# Substitutions in a minibinder against a Herpetosiphon protein

The target is a phosphodiester glycosidase domain-containing protein from Herpetosiphon.

Target sequence: MSCSRSDMQEVLKPSGTSTPIIAPNSAEPTTVDNQWQRLEPGLEFREIGYDVTNVQVLRIDPAYFRLRIGYDVASPGRVSEWAAALKPVAVINGGYFDPQGRATALTIFDGVVNGTSYDGFGGMLAVDSADAWSLRSLREQPYDSSELLNQALQSAPMLVVHGAAIEQPNDDGDKARRSVIALDQAGRLLIIVCSWPSFTLTELSQWLVQQNLAIDAALNLDGGSSTGLVVSSESRSFKLDSLVRVPQVLLIERK

Starting binder sequence: MKVKYYYITDEGILVIIYEDGSSVEFDFDANDENDEFLATKYDKDGEELDPRFIDLEELEKYL

Folding the sequences together gives this model.
């Protein structure tokens, strides 16, 4: 080493601090800007503060995306496992299932009809043979087996019908993690998730019509440990995984 | 202990912050084939306490 010994650099220690970065702040829910952010063309994301957390909202334009039902009783997965296997832009858990993992209501996936429609209650998200999206109360318009549907998912209760919050007579006061799908007045799909147990069904129904989301119809999905949402978009990816495996999901795919 | 706020990181870690400044985090990816979650508690000074694996029943008690 030639001359550079003490000339060993006088390393001035940076006047750094050894104190860890103190800030409970930038990763916290309280920094949510509550505005729509475009994740990619036709896909927007918004977080809305409620209780001690944020509600996540995706808005999905049918001009850019298609909907598909995933259903597999033999090989259910956490929502993240469905995402890894099928690589959609977004995936949310589906409707209720029995102890054997079978959907409790009608499911249509890629034209394959399985199960039996709810009768006199609940709702249905459907994609018809022309790729048109609908979400309707099954009390108002029952499923007809002559309908030609490529995809369908049923659940309960309806939370919003014709833009109005619906009374929830079966609400037992239980607060739970919640998963909701909705159509707005422009025919866009909304995916709405709260992964903290902040809402009863009555509170959720009322809250949905107060957020300037222009919801026409909203349908409650399975919740609690089943609630999950994974997003893999151009500008942001995140996962709010389900705590259990689910046999049914709604997949959002680029056209 | 009263929850101040709750969030999930983009990587999927659940974070509960309590009013006294303590916290707990739950990591699903820490165990590759089990239905277990790595729970890591931090006291109000940010010191890590005894991380351990918990099952869903125990996790649900935090939620």
């Amino acid at each position: 080493m030639s001359c550079s010994r003490s000339d060993m650099q006088e390393v001035l220690k940076p006047s750094g601090t050894s104190t860890p970065i103190i800030a409970p702040n930038s990763a916290e829910p309280t920094t949510v800007d509550n505005q729509w952010q475009r994740l990619e063309p036709g896909l927007e994301f918004r977080e809305i503060g409620y209780d001690v957390t944020n509600v996540q909202v995706l808005r999905i334009d049918p001009a850019y995306f298609r909907l598909r039902i995933g259903y597999d009783v033999a090989s259910p997965g956490r929502v993240s496992e469905w995402a890894a296997a099928l690589k959609p832009v977004a995936v949310i858990n589906g409707g209720y299932f029995d102890p054997q993992g079978r959907a409790t209501a009608l499911t249509i996936f890629d034209g394959v009809v399985n199960g039996t429609s709810y009768d006199g209650f609940g709702g249905m998200l459907a994609v018809d043979s022309a790729d048109a999206w609908s979400l309707r109360s099954l009390r108002e318009q029952p499923y007809d087996s002559s309908e030609l549907l490529n995809q369908a998912l049923q659940s309960a209760p309806m939370l919003v019908v014709h833009g109005a919050a619906i009374e929830q007579p079966n609400d037992d006061g239980d607060k739970a993690r919640r998963s909701v799908i909705a159509l707005d007045q422009a025919g866009r799909l909304l995916i709405i998730v709260c992964s903290w147990p902040s809402f009863t069904l009555t509170e959720l129904s009322q809250w949905l019509v107060q957020q300037n989301l222009a919801i026409d119809a909203a349908l409650n999905l399975d919740g609690g440990s089943s609630t999950g949402l994974v997003v893999s978009s151009e500008s942001r990816s995140f996962k709010l995984d389900s705590l259990v495996r689910v046999p049914q999901v709604l997949l959002i795919e680029r056209k | 202990m009263k929850v101040k706020y709750y969030y999930i990181t983009d990587e999927g870690i659940l974070v509960i912050i309590y009013e006294d400044g303590s916290s707990v985090e739950f990591d699903f990816d820490a165990n590759d084939e089990n239905d277990e979650f790595l729970a890591t508690k931090y006291d109000k000074d940010g010191e890590e306490l005894d991380p351990r694996f918990i099952d869903l029943e125990e996790l649900e008690k935090y939620l």

All structures and binding effects described here are predictions, not measurements.

## The binder's first strand and acidic contacts

Q: Does I8Y/T9W help or hurt the starting binder?

A: It hurts badly, by prediction. Binder Ile8 originally rests against target Leu240, while binder Thr9 grazes target Lys239. With both enlarged to aromatics, the binder cannot be placed reliably. Crowding is plausible, but neither substitution can be blamed alone. The start remains the running best.

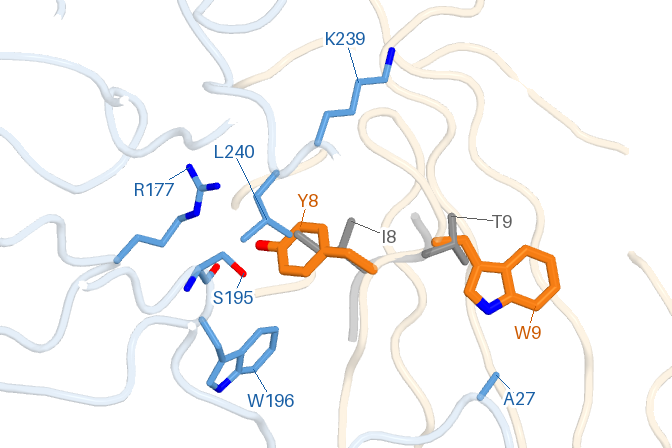
I8Y/T9W laid onto the earlier pose, with old side chains gray, new ones orange, and target Ala27, Arg177, Ser195, Trp196, Lys239 and Leu240 blue. These views use one predicted model apiece and draw its polar contacts as dashes; some don't hold up in repeat predictions, and the text doesn't count them.

Q: Does binding survive Y7R/D10K intact?

A: No, it is predicted to weaken. Binder Asp10 has a salt bridge to target Arg236, packing with Phe238 and a backbone hydrogen bond to Lys239; lysine only brushes the latter two. Binder position 7 also loses target Ala27, and the binder shifts. Reversing a charge beside an arginine is a likely cost, though not tested alone. The start is kept.

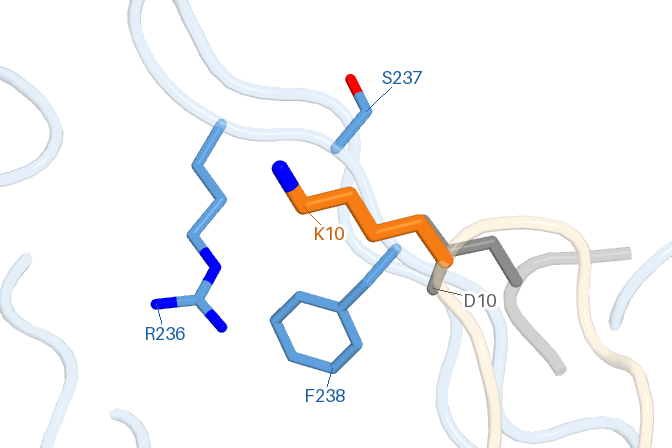
D10K beside target Arg236, Ser237 and Phe238.

Q: Is the D35E/Y62A design worth synthesizing if my goal is tighter binding?

A: No, it is expected to bind far worse. Binder Asp35 pairs with target Arg78 and Arg245, and binder Tyr62 skims target Trp196. The variant has no dependable bound arrangement to inspect. Longer glutamate may misplace the charge, or alanine may deprive the binder's helix of support. The start stays the running best.

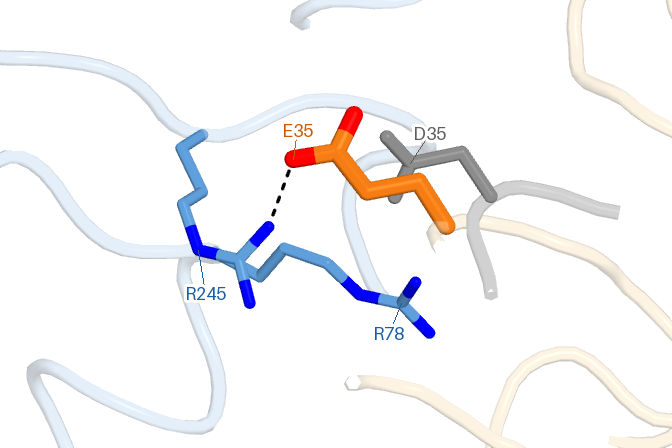
D35E with target Arg78 and Arg245.

## Around the binder's central loop

Q: Up, down or flat: how does D32I affect binding?

A: Up, in the prediction. Binder Asp32 has no lasting partner, whereas isoleucine lies against target Arg78 and Glu81 and hydrogen-bonds through its backbone to target Arg245. The binder resettles, adding a bond from its Phe28 backbone to target Arg78. A branched hydrocarbon probably suits the nonpolar stems of these charged side chains. D32I is carried forward.

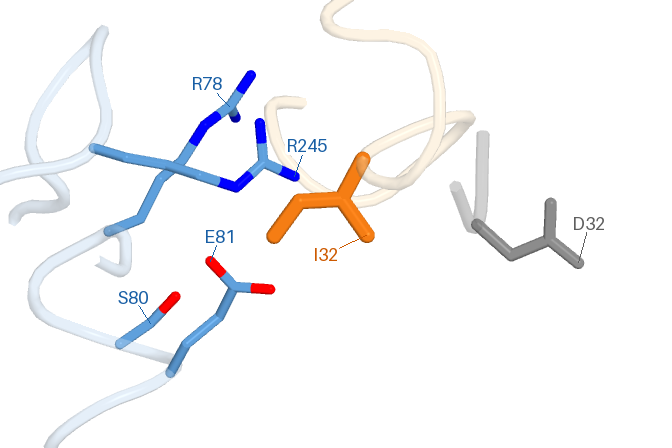
D32I, with the old binder laid onto the new pose, near target Arg78, Ser80, Glu81 and Arg245.

Q: Does S23P/Y62F strengthen the binder's hold on the target?

A: No, modelled binding gets weaker. Binder position 23 has no stable target contact before or after, and position 62 still only skims target Trp196. The binder moves, but these contacts do not explain the loss. Proline may disturb its strand, or the tyrosine hydroxyl may matter. Neither substitution is kept.

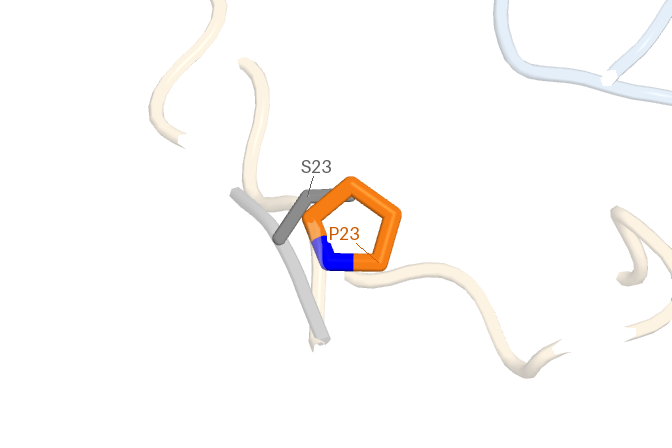
S23P, with the old binder laid onto the new pose and no target residue near enough to draw.

Q: Does D29N help or hurt?

A: It hurts predicted binding. Binder Asp29 forms a salt bridge with target Lys239 but sits near the like-charged target Asp241. Asparagine hydrogen-bonds to both as the binder shifts. The charge pair therefore seems worth more than relief from the nearby repulsion, and Asp29 stays.

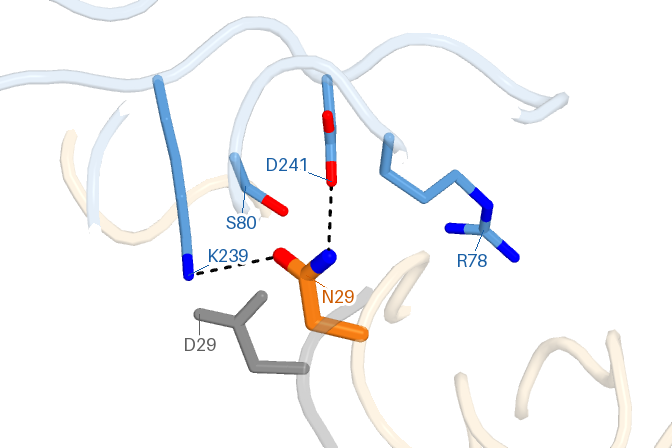
D29N among target Arg78, Ser80, Lys239 and Asp241.

Q: Does binding survive I8Y/I32W intact?

A: No, computed binding weakens. Binder Tyr8 keeps target Leu240 and reaches Ser195. Binder Trp32 meets target Arg78 and Arg245 and hydrogen-bonds to Glu81, but loses the backbone bond to Arg245. In the altered pose, binder Phe37 leaves target Arg78 and Leu243. Extra bulk at either site may displace useful packing, and both isoleucines remain.

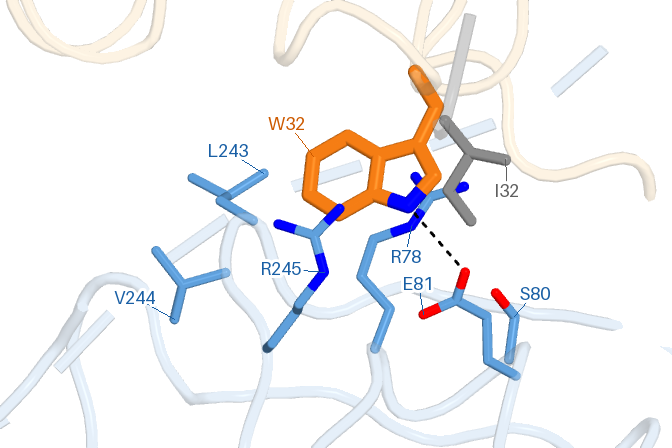
I32W near target Arg78, Glu81, Leu243 and Arg245.

## The binder's strands and target Glu28, Val52 and Trp196

Q: Is Y5R/E60L worth synthesizing for tighter binding?

A: Yes, likely so, as predicted binding improves. Binder Tyr5 leans on target Pro29; arginine instead forms a salt bridge with target Glu28, hydrogen-bonds to Asn54 and the Val52 backbone, and lies along Val52 and Thr53. Binder Leu60 lightly contacts target Ser225, as glutamate does, and now Leu243 too. The binder repositions, bringing its Tyr7 against target Ser26 and Ala27. The credit cannot be divided, and both substitutions join the running best.

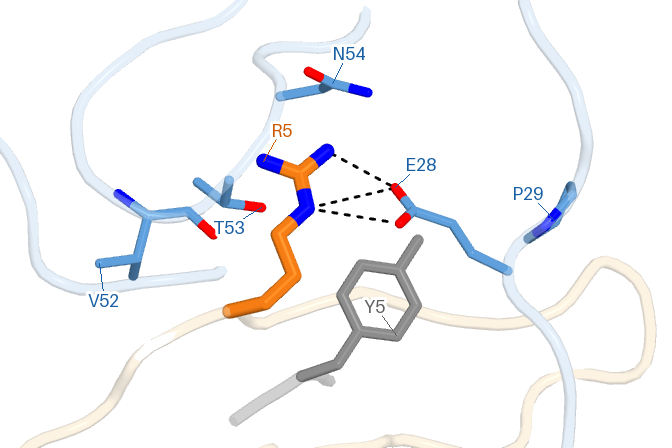
Y5R with target Glu28, Pro29, Val52, Thr53 and Asn54.

Q: Up, down or flat: what does E25P do to binding?

A: Down sharply, by prediction. Binder Glu25 nestles against target Asn25 and Ser26, hydrogen-bonding to their backbones and the serine side chain. Proline keeps none of this, and binder Arg5 and Tyr7 lose contacts as the pose changes. Lacking a backbone NH, proline may also distort the strand. Glu25 is retained.

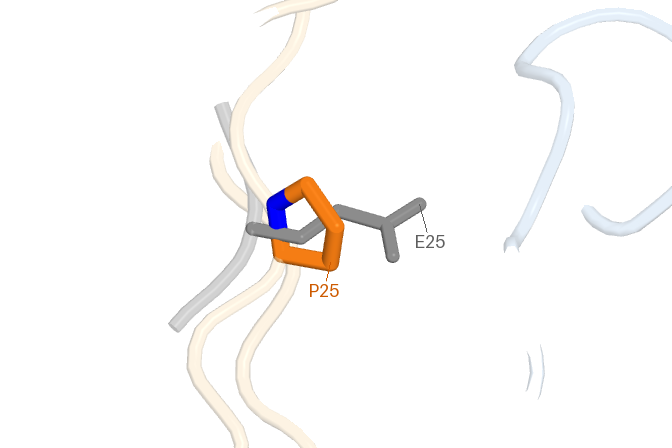
E25P, with the old binder laid onto the new pose and no target residue close enough to show.

Q: Does I16Y strengthen the binder's grip?

A: No, it is expected to weaken it. Either side chain at binder position 16 contacts target Trp196. Elsewhere, binder Val3 loses target Val52 and binder Tyr6 loses its bond to the target Ser195 backbone, although binder Asp29 gains a salt bridge with target Arg78. The larger ring may unsettle its neighbours. Ile16 stays.

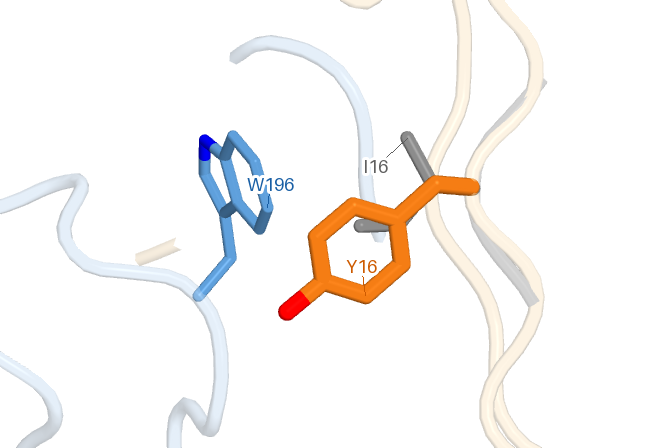
I16Y beside target Trp196.

Q: Does Y6A/P51K help or hurt?

A: It helps, as modelled. Binder Ala6 gives up tyrosine's contacts with target Ser195, yet keeps its backbone bonds to target Val52 and Thr53 and still touches Trp196. Binder position 51 has no persistent target contact either way. Binder Leu14 gains target Trp196, and target Arg78 switches from binder Asp35 to Asp29. A smaller residue may ease the fit, but that effect is not isolated. Both substitutions are carried forward.

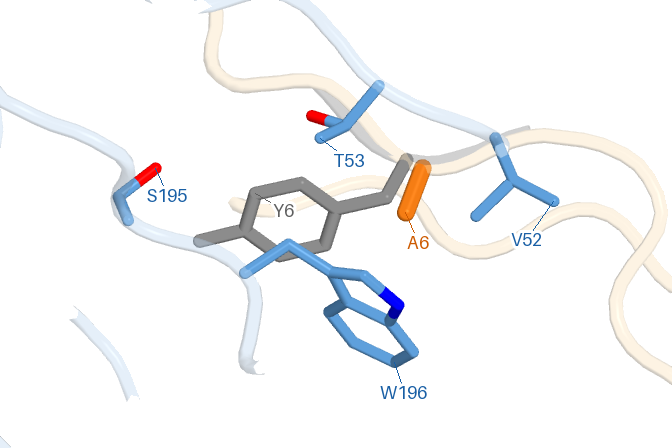
Y6A with target Val52, Thr53, Ser195 and Trp196.

## The target's charged patches

Q: Does binding survive D35Q/F37Q intact?

A: No, it weakens in the prediction. Binder Gln35 still touches target Arg245 but cannot form aspartate's salt bridge. Binder Gln37 trades phenylalanine's contact with target Leu243 for a hydrogen bond to target Arg78. Neutral amides seem poor replacements for this combination of charge and nonpolar packing. The running best is unchanged.

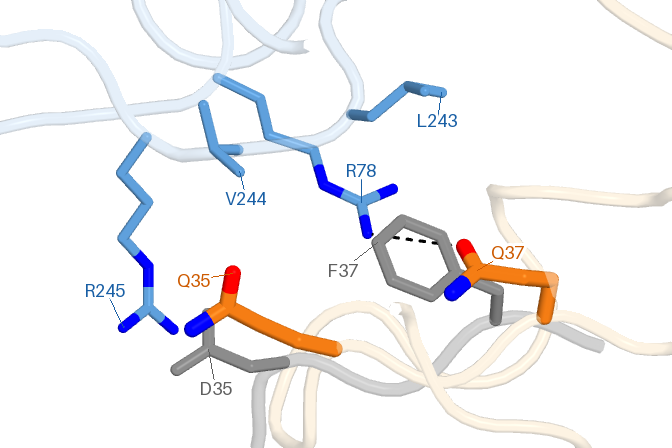
D35Q/F37Q near target Arg78, Leu243, Val244 and Arg245.

Q: Is R5Q/E11D worth synthesizing if I want tighter binding?

A: Probably not; predicted binding looks unchanged. Binder Gln5 rests on target Pro29, giving up arginine's salt bridge to target Glu28 and its hydrogen bonds. Binder position 11 grazes target Lys239 either way. Binder Tyr7 also sheds contacts as the pose moves, so the contacts do not explain the even result. The running best stands.

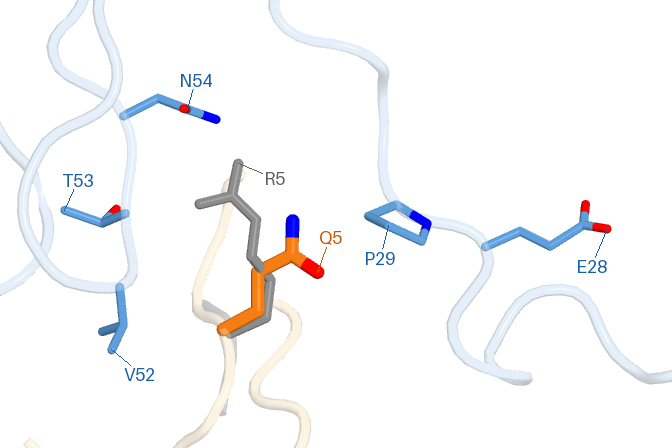
R5Q with target Glu28, Pro29, Val52, Thr53 and Asn54.

Q: Up, down or flat: how does R5K/S23T affect binding?

A: Flat, as computed. Binder Lys5 keeps the charge but merely brushes target Val52, and binder Thr23 lacks serine's hydrogen bond to target Asn25. Together with the glutamine design, this suggests that arginine's network is dispensable in this background. Neither substitution is adopted.

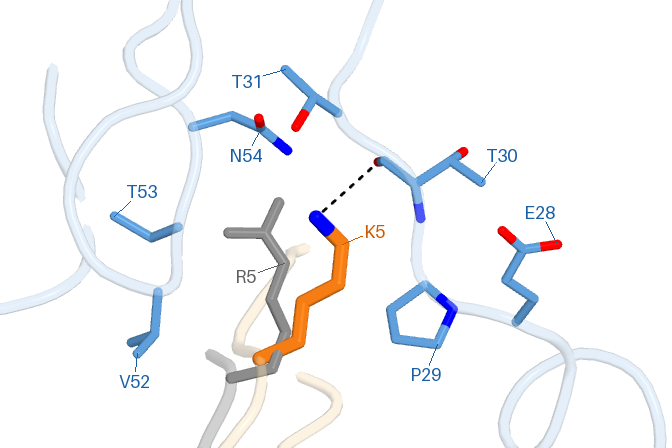
R5K near target Glu28, Pro29, Val52, Thr53 and Asn54.

Q: Does G12E/Y62V strengthen how the binder holds the target?

A: No, predicted binding gets much weaker. Binder Glu12 gains a salt bridge with target Lys239, which glycine hardly reaches, and binder Val62 skims target Trp196 as tyrosine does. However, the binder shifts, and its Tyr7 and Thr9 lose contacts around target Ser26 and Ala27. The fold may need glycine's flexibility, tyrosine's bulk or both. The running best is kept.

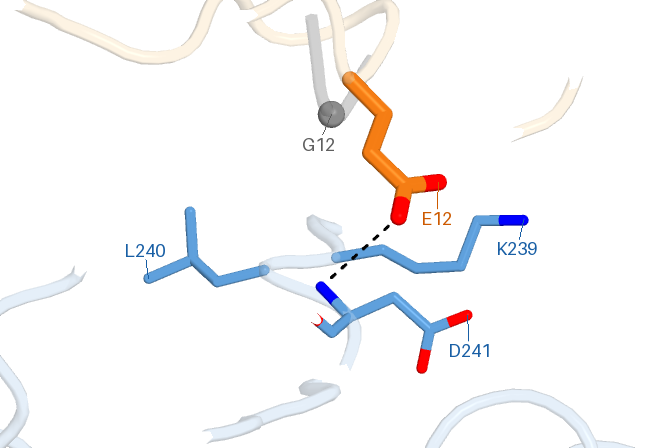
G12E beside target Lys239, Leu240 and Asp241.

## The whole interface

The best design overall carries Y5R/Y6A/D32I/P51K/E60L and is predicted to bind far better than the start.

Final binder sequence: MKVKRAYITDEGILVIIYEDGSSVEFDFDANIENDEFLATKYDKDGEELDKRFIDLEELLKYL

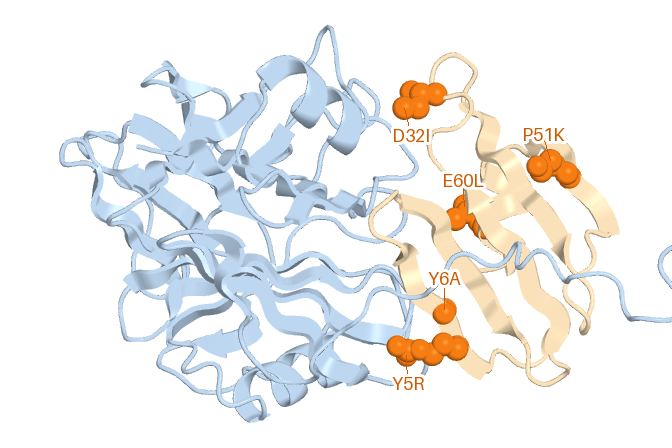
The final complex, with the target pale blue, the binder pale orange and side chains that differ from the start as orange spheres.

The predictions favor a first strand and adjoining loop held by backbone bonds from binder positions 6 and 10 to target Val52 and Lys239. Alanine suffices at 6, and position 5 tolerates several polar side chains. Nonpolar binder residues cover target Trp196 (Val3, Leu14, Ile16, Leu63) and target Leu243 (Phe28, Phe37, Leu56, Leu59). Isoleucine at binder position 32, against target Arg78 and Glu81, is the only gain traced to a single substitution.

They also favor acidic binder side chains: Asp10 for target Arg236, Asp29 for target Lys239 and Arg78, Asp35 for target Arg245, and Glu25 for hydrogen bonds to target Asn25 and Ser26.

On the binder, they disfavor proline at 25, tyrosine at 16 and asparagine at 29. Paired substitutions add less certain warnings against large aromatics at 8, 9 and 32, charge reversal at 10, proline at 23, and replacing Gly12, Asp35, Phe37 or Tyr62.